Side-chain swaps in a minibinder against a sigma-70 family protein

The target is the RNA polymerase sigma factor, sigma-70 family, from [Clostridium] leptum DSM 753.

Target sequence: MLNMNLLELLTHAQAHDEDAILYLFQKFKSLILKYAYILEYEDAKSELELFFLELILKMPLKNFGGKDSNFRILAYIKQSMQRHYIYLSKQKSNYQIHNLFLEELPTKEHSDSTESIIVIREFVQHQSPINRKIILYRYLGYSNAEIGNRFHLSRQSINRHIQKIKVDFINWQKQN

Starting binder sequence: SEKERIKELIKVLIEELENTMEDLIELIKLFIEVAEEGGEGSEEKLKSIKGTMPFFIDDIIDDIIDIIEAYIRYLNEPN

Computed backbone of the complex, before any changes:
């Protein structure tokens, strides 16, 4: 599957070749559906599909030469879709069942308010991809050293990310 | 049902994980191929491939985390 030349496919798609466009949608179908299922609101899939269409028609192609071009293109598309997913999540407040890093702080019991859960979910979705992963791994009980090994970062770097997350949460609560 | 929807989410996440793992394997094969060929410019190519690998590793970790979250939701769903 990845052996297809993505640069060539995107070049055709930007020239409005409908078969290339459809092929690209099929290739990234699971990525689009993943975010649509996580978002859960009625128009999520359509909004992700519209963004994906605009992305493949408009993304700059001149910087993606080389033997690893397919992989660099994949990374660019995946990161762009993730950034849009985060944007949509902020606009369309979502409810998820899970314990968040901030919910494990010594505070009162679970809030009964759906609004409190929505705010916590929005905060996590606002975080950078790496910070979101750090929050979840801490929730699952991984040490900062273990997290660092997984992300190729030092324990001290993970500690800095966590401190920044805590400060960001305090500031987020003041604004909301 | 919500339990059925969560099952479908898990299926999609597993498919994405498998695709991303295949992509990483192919990127590692490319790294090895460039390293074994050597020659002019090989160090720059290896640096580019090394710079790209974390994106796929992060995606794999994301998919695993999302699967764990979905599975916990599945277990907690009635029925």
């Amino acid at each position: 599957m990845l052996n297809m030349n993505l640069l060539e496919l995107l070049t055709h798609a930007q020239a409005h070749d409908e078969d290339a466009i459809l092929y690209l949608f099929q290739k990234f179908k699971s990525l689009i559906l993943k975010y649509a299922y996580i978002l859960e609101y009625e128009d999520a899939k359509s909004e992700l599909e519209l963004f994906f269409l605009e992305l493949i028609l408009k993304m700059p192609l001149k910087n993606f030469g080389g033997k690893d071009s397919n992989f660099r293109i994949l990374a660019y598309i995946k990161q762009s879709m993730q950034r849009h997913y985060i944007y949509l999540s902020k606009q369309k407040s979502n409810y998820q069942i899970h314990n968040l890093f901030l919910e494990e702080l010594p505070t009162k019991e679970h809030s009964d308010s759906t609004e409190s859960i929505i705010v916590i979910r929005e905060f996590v979705q606002h975080q950078s991809p790496i910070n979101r992963k750090i929050i979840l791994y801490r929730y699952l009980g991984y040490s900062n050293a273990e997290i660092g090994n997984r992300f190729h970062l030092s324990r001290q770097s993970i500690n800095r990310h966590i401190q920044k997350i805590k400060v960001d949460f305090i500031n987020w609560q003041k604004q909301n | 049902s919500e339990k059925e929807r969560i099952k479908e989410l898990i299926k999609v996440l597993i498919e994405e994980l498998e695709n991303t793992m295949e992509d990483l394997i192919e990127l590692i094969k490319l790294f090895i191929e460039v390293a074994e060929e050597g020659g002019e410019g090989s160090e720059e190519k290896l640096k580019s491939i090394k710079g790209t690998m974390p994106f796929f590793i992060d995606d794999i970790i994301d998919d695993i985390i999302d699967i764990i979250e979905a599975y916990i939701r599945y277990l907690n769903e009635p029925n």

Every structure and every change in binding described here is a computed prediction, not a measurement.

The first candidate, E16D/T52S/D58K, ranks far worse than the starting binder, which remains the incumbent. D16 trades hydrogen bonds with target S30 and the L31 backbone for a salt bridge with target K34. S52 loses threonine's packing against target F71 and R72, and the charge reversal at binder position 58 removes a salt bridge with target K133. Any of these losses could contribute.

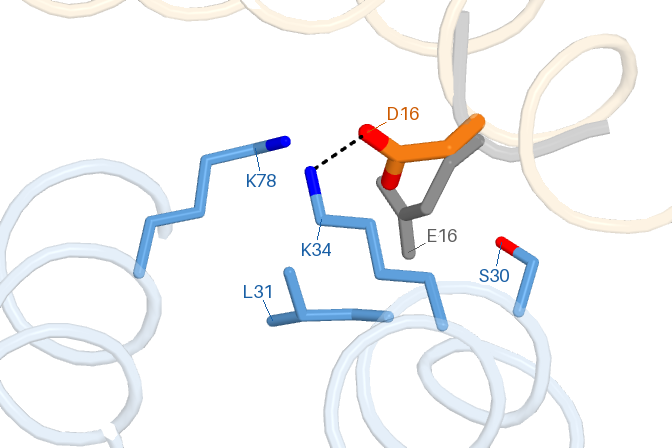
E16D near target S30, L31, K34 and K78, with the old side chain gray, the new one orange and target residues blue. In every panel, a dashed line is a polar contact in that particular model; the text goes by what most predictions agree on, which may be fewer bonds.

E16D/L27A/F55V is predicted to improve binding and becomes the incumbent. D16 again pairs with target K34, so this swap alone seems unlikely to explain the previous drop. A27 still meets target F71, while V55 keeps target A75 and Q79 and adds K78. The smaller side chains may let the helices settle differently: as the binder shifts, its N19, D23 and F56 gain contacts with target S30, L74 and K78, respectively.

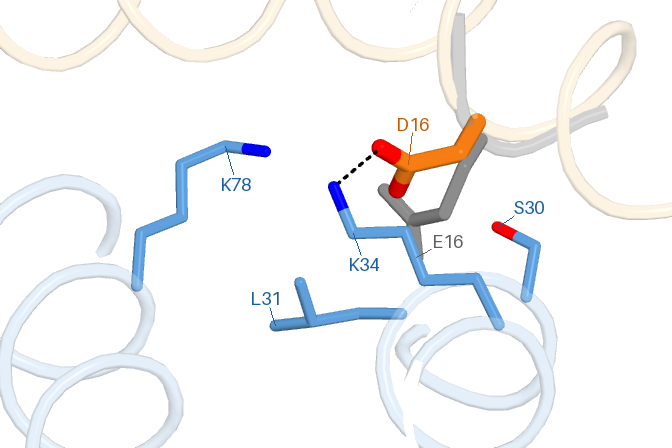
E16D beside target S30, L31, K34 and K78.

With L9F/E69Q, the ranking is essentially unchanged and the incumbent stays. F9 extends leucine's contact with target Y37 to I38, while Q69 only grazes the target. Binder R73 loses its salt bridge with target E40, which may offset the added packing.

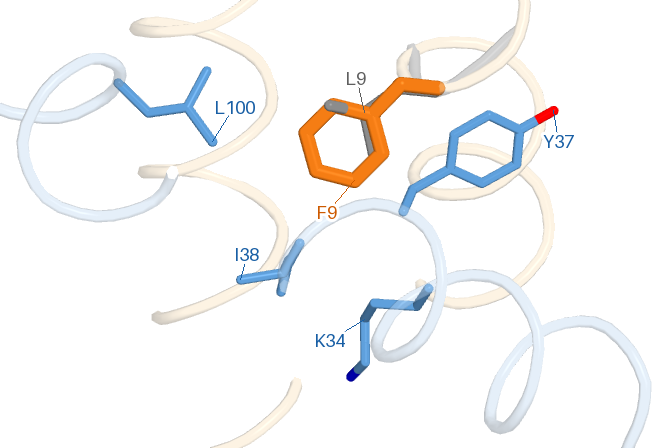
L9F among target K34, Y37, I38 and L100.

E8K/L13M/I60F is predicted to impair binding severely. M13 adds target I38 to its contact with K34, but K8 loses a faint contact with target Y37, and binder T20 and V55 both disengage from target K78. Position 60 has no stable target contact with either side chain, so any harm from phenylalanine would probably act through the binder's own packing.

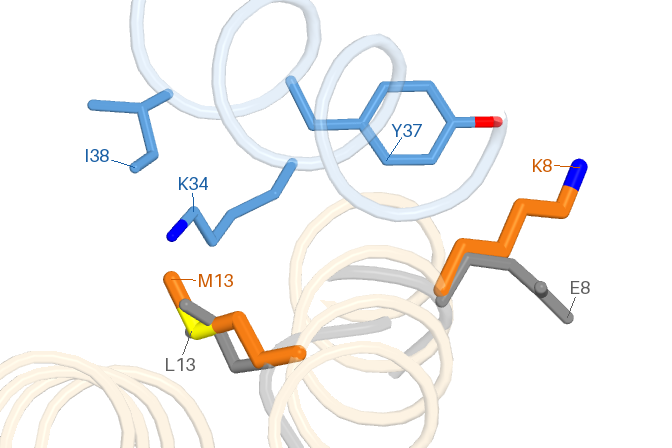
L13M and E8K with target K34, Y37 and I38.

The candidate V34Y/V55W ranks far worse than the incumbent. Binder Y34 makes fuller contact with target K67 than valine does, but W55 retains only Q79 of the target patch formed by A75, K78 and Q79. The indole may be too bulky to sit against this helical surface.

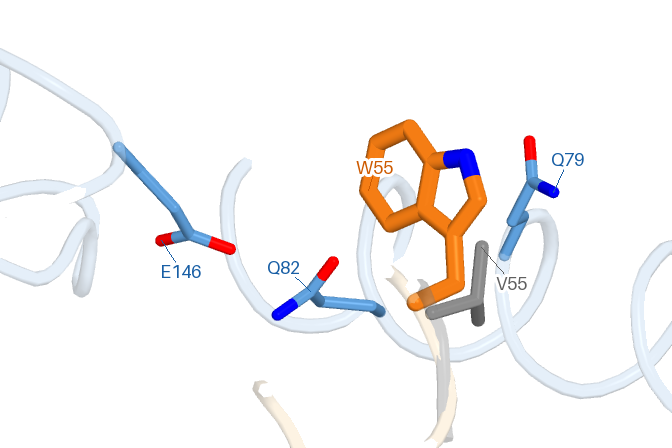
V55W near target Q79, Q82 and E146.

For V12P/I14E/L17K, the prediction is greatly impaired binding. The complex cannot be modelled reliably, so the new contacts are unknown. In the incumbent, V12 lies against target S30, L33, K34 and Y37, whereas I14 and L17 have no lasting target contact. Proline probably disrupts the binder's first helix, and replacing two hydrophobic residues with charges may further destabilize the fold.

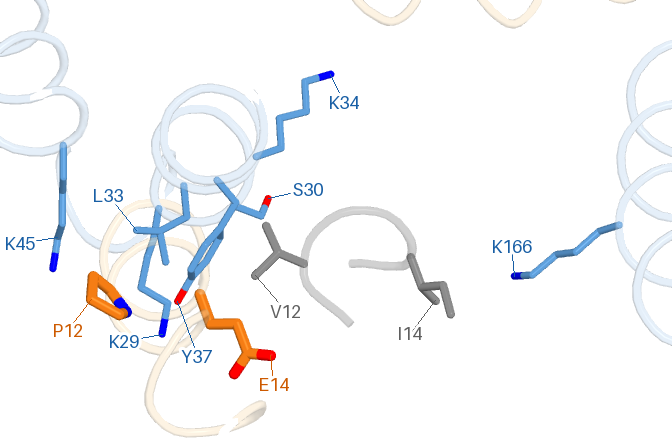
V12P and I14E laid onto the earlier pose, near target S30, L33, K34 and Y37.

D23E/K45E/E69Q ranks better and is carried forward. Longer by one methylene, E23 keeps target L74 and reaches a salt bridge with K78. E45 pairs with target K67, where lysine makes no persistent contact, and Q69 meets target N99 and L100. Binder I61 and I65 also gain packing. Matching acids to the target's lysines is a plausible source of the gain, although no swap is tested alone.

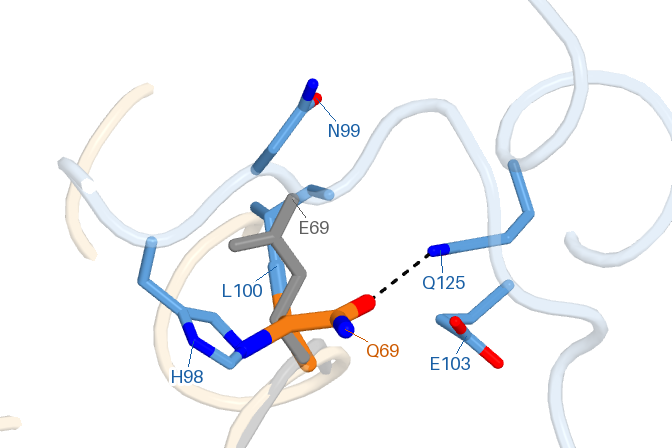
E69Q with target H98, N99, L100, E103 and Q125.

Against this new incumbent, E23F/E45G ranks worse. F23 touches target F71 as well as L74 but cannot form the salt bridge with K78, and G45 has no side chain to offer target K67. The extra aromatic contact apparently fails to repay two lost ion pairs, and glycine may also loosen the binder's second helix.

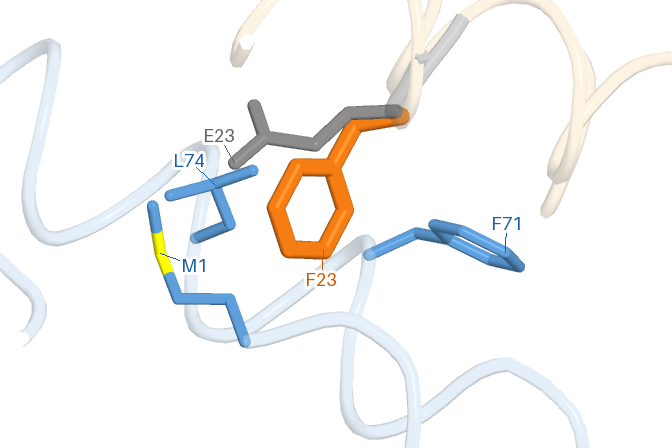
E23F beside target M1, F71 and L74.

E23Q/A27R/E45Q is predicted to impair binding sharply. The amides preserve glutamate's size but lack its charge, and the salt bridges with target K78 and K67 disappear. R27 gains one with target D68, yet binder E26 and L30 lose their packing against target F71 and D68, respectively, suggesting that arginine crowds this region.

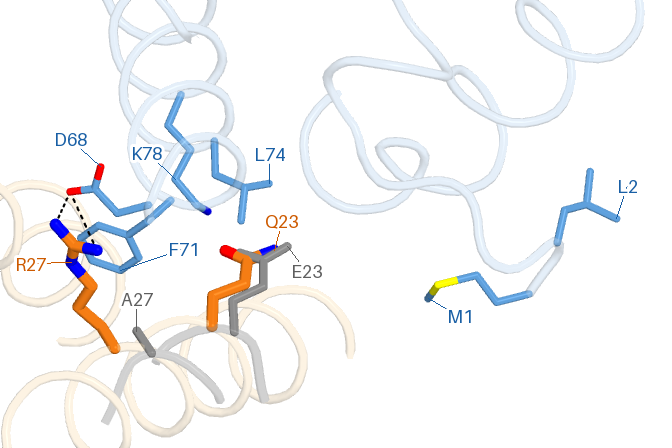
E23Q and A27R among target D68, F71, L74 and K78.

The pair V12L/V55W ranks far worse. Both side chains grow, yet L12 loses target K34 and W55 again loses target K78. The salt bridge between binder E45 and target K67 also breaks. Tryptophan has now accompanied two large drops, which strengthens the inference that position 55 has limited room, without proving it.

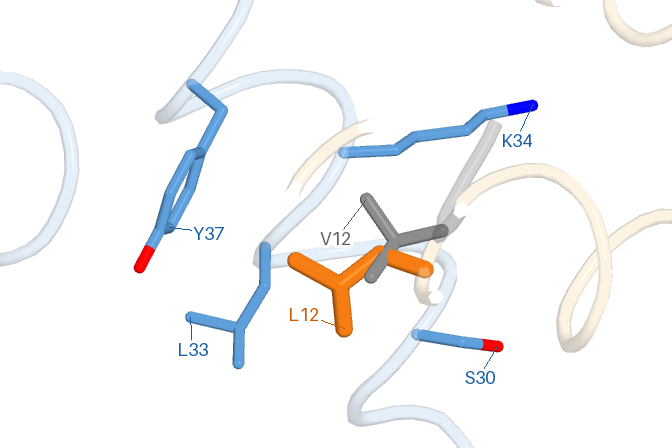
V12L with target S30, L33, K34 and Y37.

Introducing E45R/D66L/I72A is predicted to impair binding. R45 gives up the salt bridge with target K67 and merely brushes D68. L66 gains packing against target I38, but A72 loses isoleucine's contacts with target E104 and L105, and binder D59 no longer pairs with target K34. The cost may be spread along the binder's second helix.

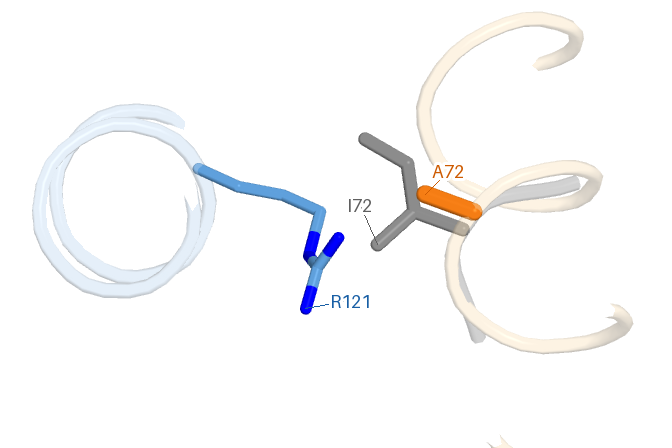
I72A shown with target R121.

E22Q/E45K ranks worse than the incumbent. Q22 only skims target M1, while restoring lysine at position 45 removes the salt bridge with target K67. Other contacts lapse as the binder moves, including that of its D62 with target K133. Every candidate replacing E45 has lost ground, consistent with a preference for an acid there.

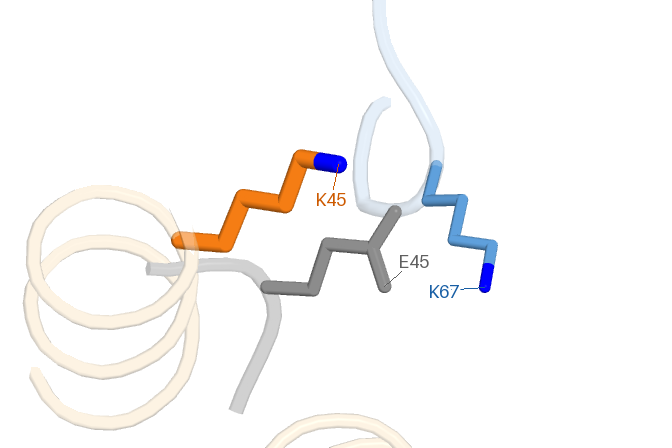
E45K shown with target K67.

R5I/E22M leaves predicted binding about the same and is not retained. R5 forms a salt bridge with target E40 and a hydrogen bond to the Y37 backbone, whereas I5 simply rests against Y37. Position 22 stays out of the interface, and binder I61, D62 and I65 lose contacts. The contacts do not explain why these losses cost so little.

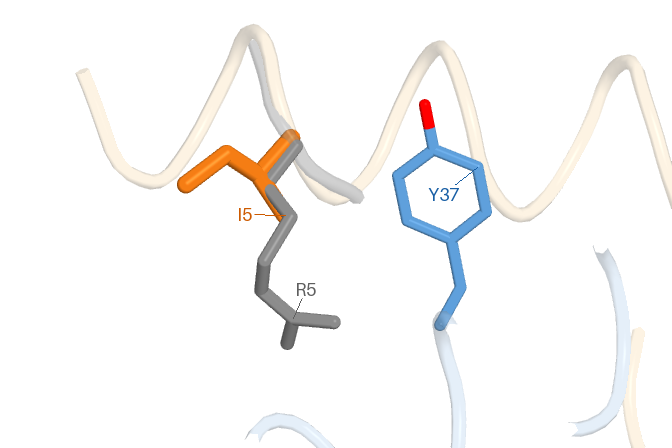
R5I beside target Y37.

The swaps K11E/D59E are predicted to improve binding, and this candidate becomes the incumbent. E59 keeps the salt bridges with target K34 and K78, and its longer chain now also lies against K78. Binder E8 gains a hydrogen bond with target Y37, as does D16 with target S30 and the L31 backbone. E11 has no stable target partner, but its charge may suit this lysine-rich site from a distance, so either swap could be responsible.

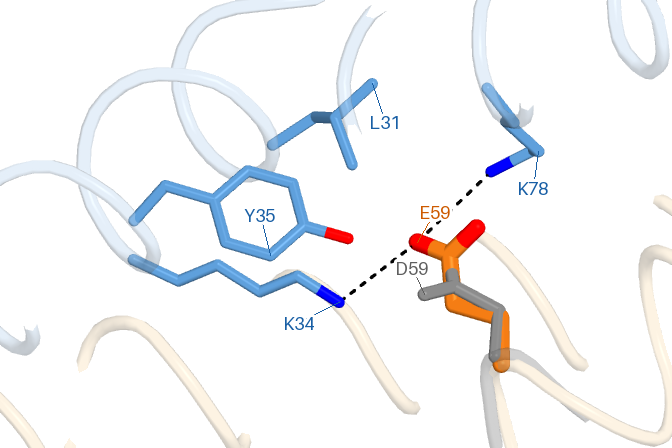
D59E among target L31, K34, Y35 and K78.

L9F/I25A/T52S ranks about level with the incumbent, which is kept. F9 spreads from target Y37 onto K34 and I38, while S52 holds target F71 but loses R72 and A75. Position 25 remains outside the interface. The packing gained and lost may cancel, or both may matter little.

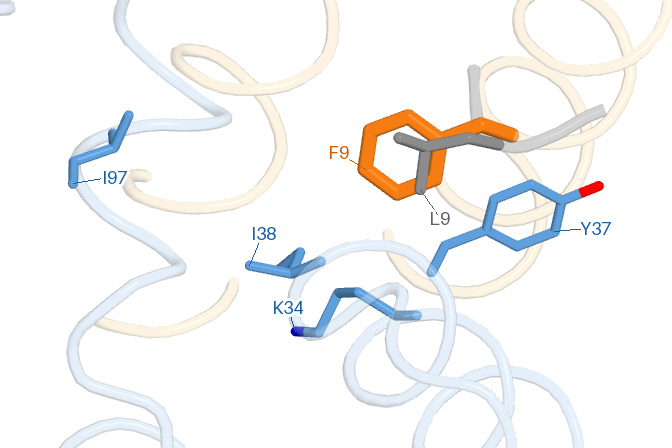
L9F near target K34, Y37, I38 and I97.

L9F/E18S produces no appreciable change in rank and is not adopted. F9 again covers target K34, Y37 and I38, and neither residue at position 18 engages the target. Three candidates with F9 have now been neutral, suggesting that leucine already supplies the useful packing.

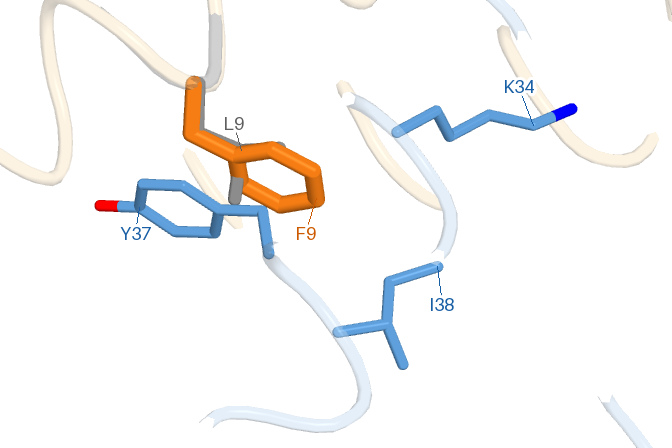
L9F with target K34, Y37 and I38.

With E59S/Q69E/N76A, the binder ranks worse. Short, neutral S59 loses the salt bridges with target K34 and K78, and binder D16 loses its hydrogen bond to the target L31 backbone. E69 gains contact with target Y139, while position 76 stays clear of the target. Removing the acid at position 59 seems the likeliest cause, though it is not isolated.

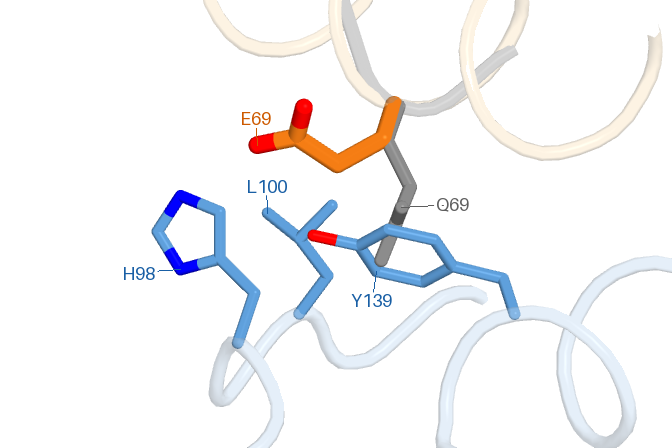
Q69E near target H98, L100 and Y139.

The best design overall carries K11E/E16D/D23E/L27A/K45E/F55V/D59E/E69Q. It ranks far better than the starting binder, and its interface is predicted with confidence.

Final binder sequence: SEKERIKELIEVLIEDLENTMEELIEAIKLFIEVAEEGGEGSEEELKSIKGTMPVFIDEIIDDIIDIIQAYIRYLNEPN

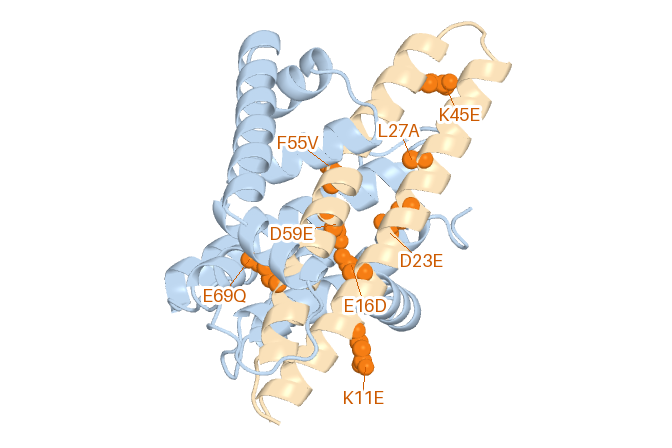
The final complex, with the target pale blue, the binder pale orange and side chains that differ from the start as orange spheres.

The predictions favor a binder that meets target K34, K67 and K78 with acids of suitable reach. Binder D16 and D63 pair with K34, E37 and E45 with K67, and E23 with K78, while E59 spans K34 and K78. Because the swaps come in groups, individual preferences remain inferences, with glutamate at position 45 the most repeatedly supported. Binder E11 and Q69 are carried along without steady contacts in the final model.

Around these charges, the predictions favor mostly compact packing residues. Binder V12 sits against target S30, L33, K34 and Y37, while binder A27, T52 and V55, together with the aromatic F56, cover the target helix from F71 to Q79. Binder position 9 accepts leucine or phenylalanine, and position 5 tolerates isoleucine in place of arginine. The predictions disfavor candidates that remove the acids at binder positions 23, 45 or 59, place tryptophan at 55, arginine at 27 or leucine at 12, or combine proline in the first helix with charges at its hydrophobic positions.